# Fitting a nanobody to a basic surface of ArsR

How do you grip a protein surface crowded with arginine and lysine? These side chains are long, flexible and well solvated, so a binder has to compensate for any water it strips from their charged tips. That is the problem at this site on the bacterial regulatory protein ArsR, a mostly helical surface with a few nonpolar residues among the charges.

Target sequence: MQNPAPENLDLILAALGDPARRRAVEFLKDGPRRAGEIAEAAGMSGPAMSRHLRVLRKTRLITEERVEEDARIKLYRLERAPFEALSGWLEEVSAFWGDSLQALKAHAESVVREEKGAGKSPPVRAARRSGP

Starting nanobody: QVQLQESGGGLVQAGGSLRLSCAASGSISSMLAMDWDRQAPGKQRELVATITSDGSTNYADSVKGRFTISRDNAKNTVYLQMNSLKPEDTAVYYCNALRLSSGLDEPDYWGQGTQVTVSS

Predicted structure:
């Protein structure tokens, strides 16, 4: 497999813990943007947004790209991998609750069947097994 | 408040190597990220290399394979090993640190810079 550090959920969550950084990410869903555009969309000053963009860049949630013809123009773009990692973790947590609900439903259904069909209880003590 | 001081710059012939150091006056273990940036005359400052608190590194395409960023938390120092230097690497190199804080925004910490000159 590759040598990149696994996506670090602690860094991703720390970066996204600030509402302004979440707003910046939401605005960047529509494509690359200049810092001034992001600041305006988030309702904050240019310098304040610049610090948030540095946090997002250093945690690799966004990248900085420069216009080929004019390197003074910087655009910021979302990186996909950190968000895929976060989504995967949330899916794992959600699957746990779904599995628990399925198990509870199955148990409840088996209890109803036992109340209707008395005598379906399995033996309390397991018999010895032979072979493999 | 953390102060950063760069050292290790100088004049070197193309193909040579230099190791830059960035000594911090306080603990760097609390920093989200530490970077080396550079600025050539008449150009905008550009990111060269980043090391995050988890040890991950990232590099500008122009320096990949030639430069290595590393850190020593016990010495509160970040390094930039620069190999196979080219004249286009000539610039003032700056160390900076970003601490993630809750509440009020905290400015980035920057050093004063160290000059690297690569002669052909």
């Amino acid at each position: 497999m590759q040598n990149p550090a696994p996506e670090n959920l602690d860094l991703i969550l720390a970066a996204l813990g600030d509402p302004a950084r979440r707003r910046a990410v939401e605005f960047l869903k529509d494509g690359p943007r200049r810092a001034g555009e992001i600041a305006e969309a988030a309702g904050m000053s240019g310098p304040a947004m610049s610090r948030h963009l540095r946090v997002l860049r250093k945690t690799r949630l966004i990248t900085e790209e420069r216009v080929e013809e004019d390197a003074r123009i910087k655009l910021y773009r979302l990186e996909r991998a950190p968000f895929e990692a976060l989504s995967g973790w949330l899916e794992e947590v959600s699957a746990f609750w779904g599995d628990s609900l399925q198990a509870l439903k199955a148990h409840a259904e088996s209890v109803v069947r036992e109340e209707k069909g008395a005598g379906k209880s399995p033996p309390v003590r397991a018999a010895r097994r032979s072979g493999p | 408040q953390v102060q950063l001081q760069e050292s290790g710059g100088g004049l070197v012939q193309a193909g040579g190597s230099l190791r830059l150091s960035c000594a911090a006056s306080g603990s760097i273990s609390s920093m989200l990220a530490m970077d080396w940036d550079r600025q050539a005359p008449g150009k905008q400052r550009e990111l060269v290399a980043t090391i995050t608190s988890d040890g991950s590194t990232n590099y500008a395409d122009s320096v990949k394979g030639r430069f290595t960023i590393s850190r020593d938390n016990a010495k509160n120092t970040v390094y930039l090993q620069m190999n196979s230097l080219k004249p286009e690497d000539t610039a003032v190199y700056y160390c900076n640190a970003l601490r993630l804080s809750s509440g009020l925004d905290e400015p980035d910490y920057w050093g004063q810079g160290t000059q690297v000159t690569v002669s052909s």

Residues are numbered sequentially along each chain, without an antibody numbering scheme. None of these nanobodies has been made or assayed, so every structure and binding effect is a prediction. Each step mutates the running best and is compared with it. The starting nanobody has no reliably modelled position on ArsR.

## Step 1: D108A

Replacing the binder's CDR3 residue D108 with alanine reduces predicted binding. The mutation removes a negative charge, which could matter near a basic surface, but neither version docks convincingly enough to identify a lost contact.

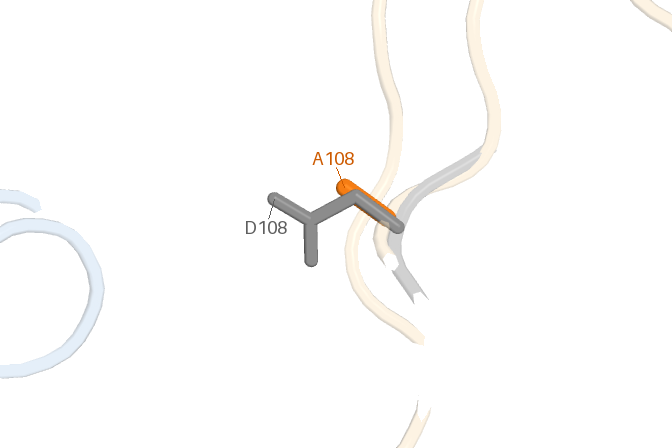
D108A on overlaid binders, old side chain gray and new orange, with no target residue (otherwise blue) close enough to draw. Only one of the repeated predictions is pictured each time, with dashes for its possible hydrogen bonds; a bond that most other predictions lack is treated as absent in the text.

## Step 2: D105N

With D105N, also in CDR3, predicted binding is essentially unchanged. Asparagine keeps the shape of aspartate without its charge. The binding mode stays unresolved, and the starting design remains the running best.

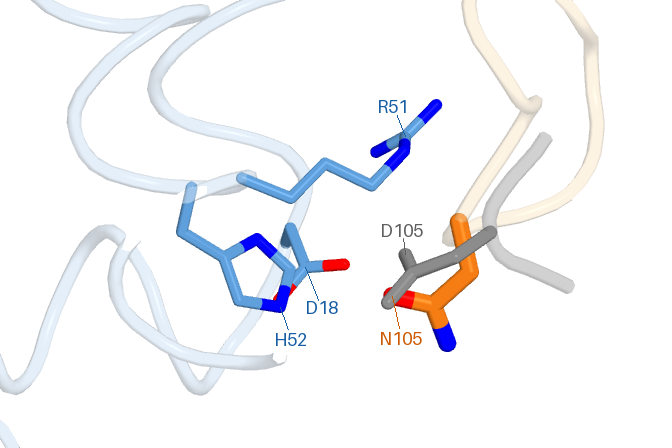
D105N on overlaid binders, with target D18, R51 and H52.

## Step 3: D35N and D108Q

The predicted effect of D35N in CDR1 together with D108Q in CDR3 is negative. Both turn acids into neutral amides, plausibly weakening attraction to the target. Without a dependable structure before or after, contacts cannot explain the result.

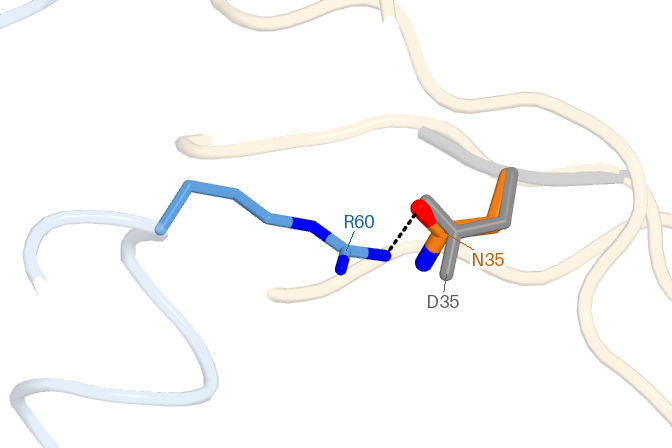
D35N on overlaid binders, with target R60.

## Step 4: A33S, R99N and D105Y

Combining A33S in CDR1 with R99N and D105Y in CDR3 leaves predicted binding about where it was. A positive and a negative charge disappear together, while a hydroxyl and a phenol ring arrive. The nanobody still finds no clear seat, and the set is dropped.

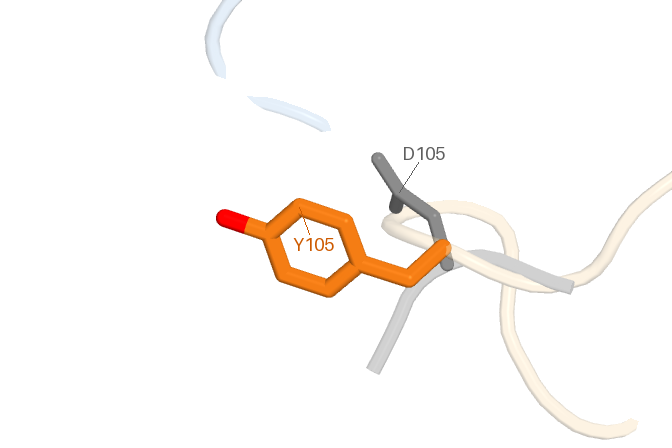
D105Y on overlaid binders, with no target residue close enough to draw.

## Step 5: L32H, D35A and L100I

Predicted binding is reduced by L32H and D35A in CDR1 plus L100I in CDR3. The set makes one leucine polar, removes an acid and moves the branch point of another leucine. Docking remains uncertain, so no single mutation can be blamed.

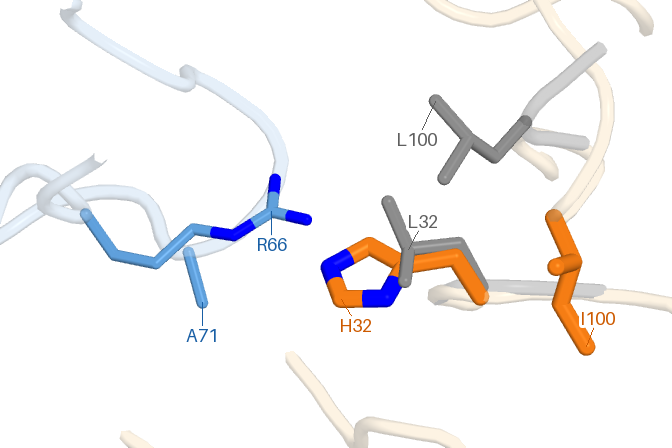
L32H and L100I on overlaid binders, with target R66 and A71.

## Step 6: T52W and D105E

T52W in CDR2 and D105E in CDR3 together improve predicted binding greatly. A defined complex now emerges where there was none. The binder's W52 hydrogen-bonds to the backbone of target K58 and lies against target R60. An indole suits such a spot, offering both an NH donor and a broad face for arginine to rest on.

The binder's E105 forms salt bridges with target R21 and R51, although it also approaches the like-charged target D18. This step cannot divide the credit, and both mutations enter the running best.

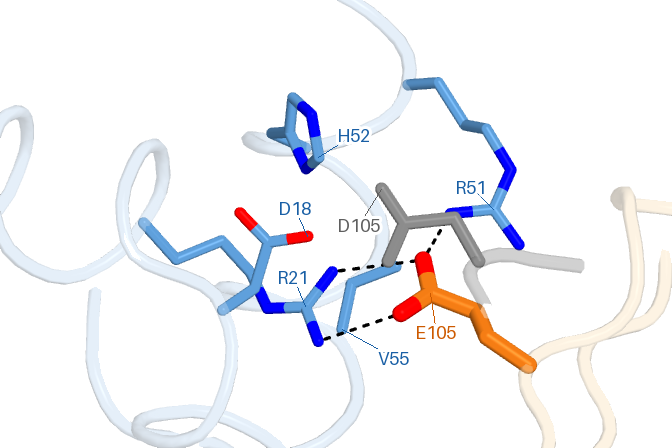
D105E on overlaid binders, with target D18, R21, R51, H52 and V55.

## Step 7: L32V

L32V in CDR1 has a positive predicted effect. The leucine contacts target L11, K58 and T59, whereas the valine keeps only L11. Less contact does not itself explain a gain, but the shorter hydrophobic side chain may let the neighboring loops settle more comfortably. V32 is carried forward.

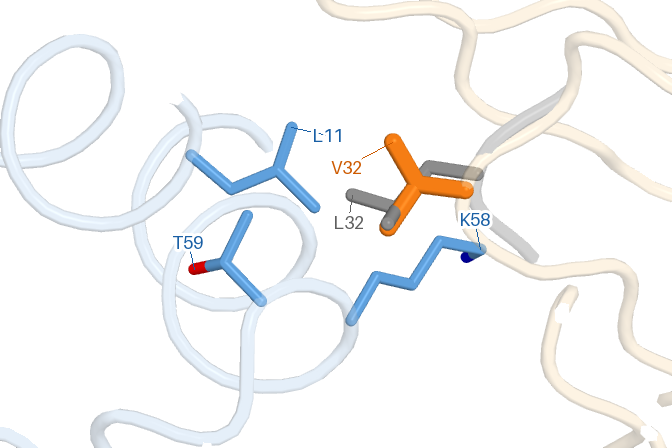
L32V with target L11, K58 and T59.

## Step 8: S101G

Predicted binding hardly moves with S101G in CDR3. The serine only grazes target A14, and glycine makes no persistent contact, so there seems little to lose here. The running best keeps serine.

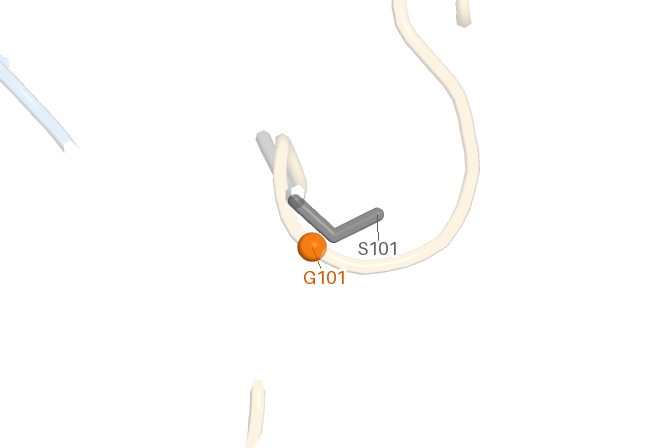
S101G, with no target residue close enough to draw.

## Step 9: D54T

Changing the binder's D54 to threonine in CDR2 reduces predicted binding. The aspartate forms a salt bridge with target R60, while the neutral threonine merely brushes target A5. The hydrogen bond from binder S56 to R60 disappears too. The carboxylate probably helps hold this arginine where the rest of CDR2 can engage it, and D54 stays.

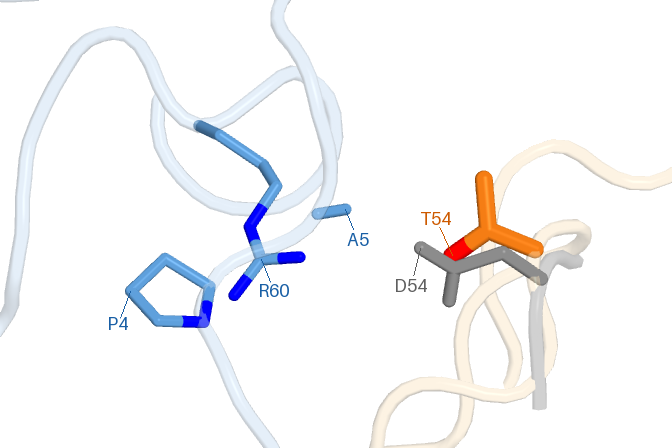
D54T with target P4, A5 and R60.

## Step 10: S101R

S101R makes no appreciable difference to predicted binding. Like serine, the arginine only skims target A14, although binder E105 gains some packing against target R51. With glycine and arginine both tolerated, position 101 looks peripheral. The mutation is not kept.

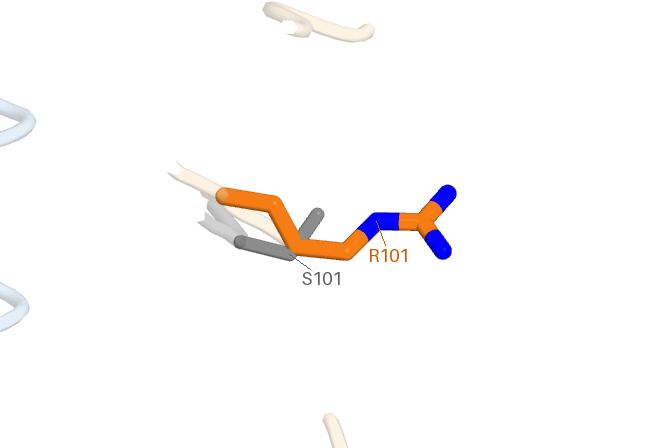
S101R, with no target residue close enough to draw.

## Step 11: S56Q and D108Y

Pairing S56Q in CDR2 with D108Y in CDR3 has a strongly negative predicted effect. The binder's S56 hydrogen-bonds to target R60, which the longer glutamine scarcely reaches into contact with. Its D108 forms a salt bridge with target R54, whereas tyrosine simply packs against R54 and K58.

Elsewhere, binder D37 picks up a salt bridge to target R54, and binder E105 leaves both target R21 and the unfavorable D18. The new contacts apparently cannot replace the lost polar ones, though either mutation could be responsible.

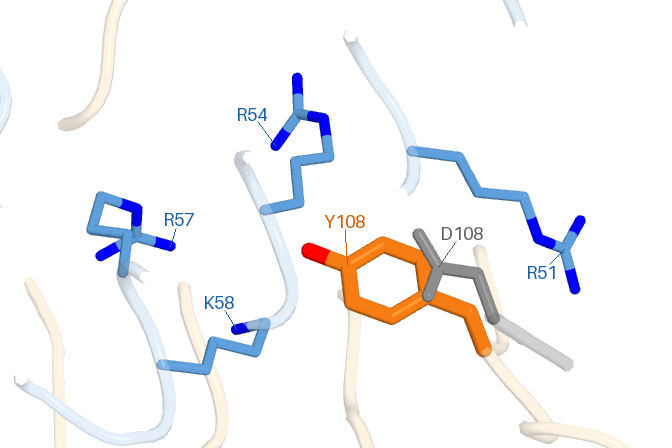
D108Y with target R51, R54, R57 and K58.

## Step 12: W52Q

With W52Q alone, predicted binding is sharply reduced. The tryptophan bonds to the target's K58 backbone and covers R60, but with glutamine the complex is no longer well defined. Glutamine can also donate a hydrogen bond, which suggests that the size and rigid surface of the indole matter. W52 is retained.

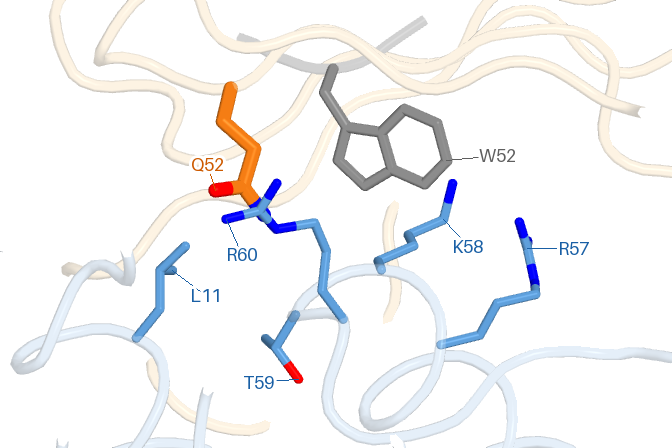
W52Q with target L11, R57, K58, T59 and R60.

## Step 13: D35N and S56R

Predicted binding falls steeply when D35N in CDR1 accompanies S56R in CDR2. In the running best, binder D35 forms salt bridges with target R57 and K58, and binder S56 hydrogen-bonds to target R60. The variant has no trustworthy placement. Neutralizing the acid and putting a positive charge near R60 could each hurt, and the pair does not separate them.

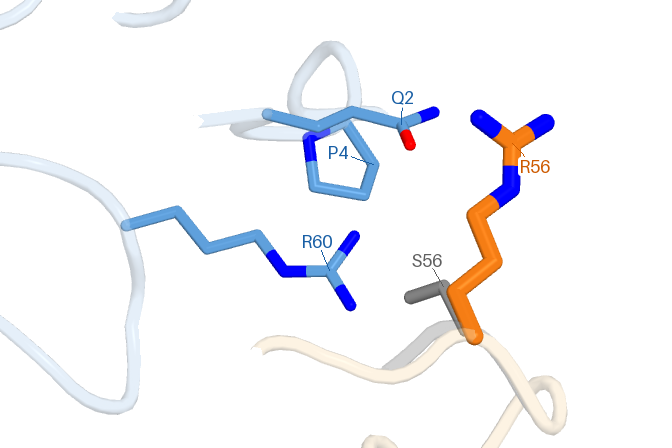
S56R laid onto the earlier design's pose, with target Q2, P4 and R60.

## Step 14: V32Y

V32Y in CDR1 greatly reduces predicted binding. Tyrosine keeps the valine's contact with target L11 and adds K58 and T59, but the whole nanobody shifts. Binder L98 loses target V55, binder L100 moves from target A14 to L11, and binder E105 loses target R21, while binder D108 gains a salt bridge to target K58.

Valine outperforms both leucine and tyrosine in the predictions, suggesting that extra bulk here pushes other contacts out of register. V32 stays.

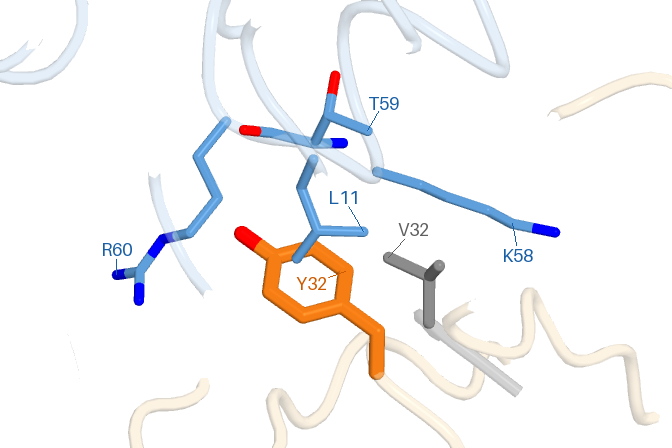
V32Y with target L11, K58, T59 and R60.

## Step 15: V32Y, A33D and W52Y

The predicted effect of V32Y and A33D in CDR1 plus W52Y in CDR2 is strongly negative. The original residues pack against target L11, K58 and R60 respectively, and the variant cannot be placed with any certainty. Since V32Y is already damaging alone, this says little about aspartate at 33 or tyrosine at 52.

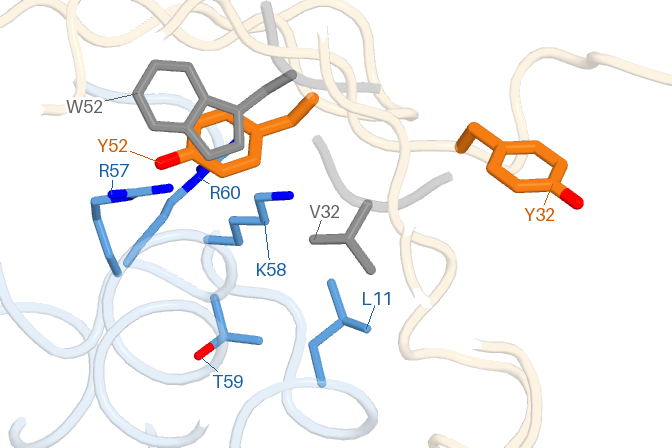
W52Y and V32Y with target L11, R57, K58, T59 and R60.

## Step 16: M31F, P107K and D108E

M31F in CDR1, with P107K and D108E in CDR3, improves predicted binding. Neither residue at binder position 31 contacts the target consistently, and K107 gives up the proline's marginal touch on target R51. Binder E108 keeps the salt bridge to target R54 and adds packing against it, perhaps thanks to its extra methylene.

Binder E106 also takes over target R21 from E105, which no longer sits near target D18. Relief of that repulsion may contribute, but no mutation is isolated. All three join the running best.

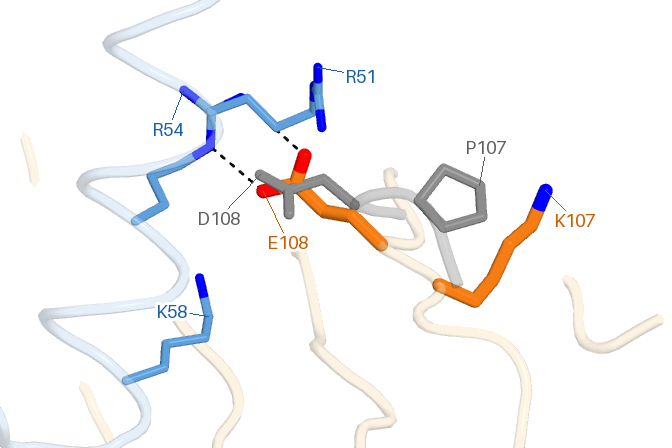
D108E and P107K with target R51, R54 and K58.

## Step 17: W52T and L100G

Reverting CDR2 with W52T while making L100G in CDR3 leaves predicted binding much reduced. Threonine contacts target L11 instead of K58 and R60, and glycine loses the leucine's packing on target A14.

The nanobody shifts, breaking the links from binder T50 to target R57 and from binder D54 to target R60. New salt bridges join binder D37 to target R57 and binder E108 to target K58, and binder R45 moves away from target R54, but these apparently do not compensate. Losing tryptophan could account for much of this, as step 12 suggests, so the role of L100 remains open.

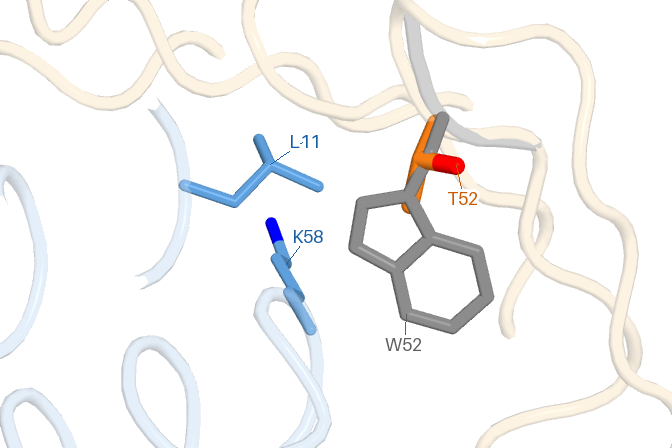
W52T on overlaid binders, with target L11 and K58.

## Step 18: S102A

After S102A in CDR3, predicted binding is effectively the same. Serine lightly touches target D10 and A14, while alanine packs against A14. That small nonpolar contact seems to add little, and the mutation is not adopted.

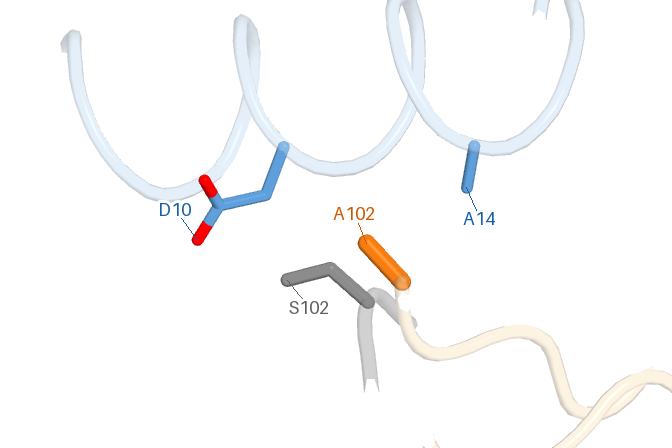
S102A with target D10 and A14.

## What this target wants from a binder

The best design overall comes from step 16 and carries M31F, L32V, T52W, D105E, P107K and D108E. Its modelled interface is well defined, and its predicted binding is far better than that of the starting nanobody.

Final nanobody: QVQLQESGGGLVQAGGSLRLSCAASGSISSFVAMDWDRQAPGKQRELVATIWSDGSTNYADSVKGRFTISRDNAKNTVYLQMNSLKPEDTAVYYCNALRLSSGLEEKEYWGQGTQVTVSS

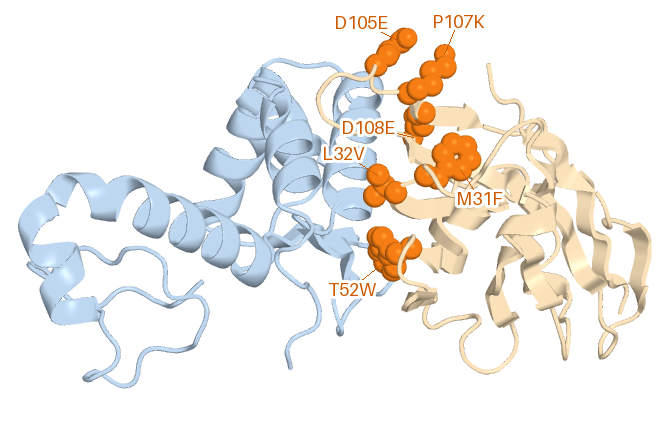
The final complex, with ArsR pale blue, the nanobody pale orange and side chains that differ from the start as orange spheres.

The predictions favor tryptophan at binder position 52, against the target's K58 backbone and R60, with D54 and S56 completing the hold on R60. They also favor a compact hydrophobic residue at 32, where valine contacts target L11 and T59 in the final model. Single mutations support the choices at 32, 52 and 54.

Other preferences rest on modelled contacts and combined mutations. Acids meet the target's positive charges: binder D35 pairs with R57 and K58, E46 with R66, E106 with R21, and E108 with R54. Binder T50 and N96 hydrogen-bond to target R57 and K58 respectively. Nonpolar packing comes from binder A33 on target K58, L47 on R57, L98 on V55 and K58, L100 on A14, and W110 on R54.

The predictions argue against replacing W52 with a smaller polar residue, adding bulk at 32 or neutralizing the interface acids. Binder positions 101 and 102 appear tolerant but offer little to gain.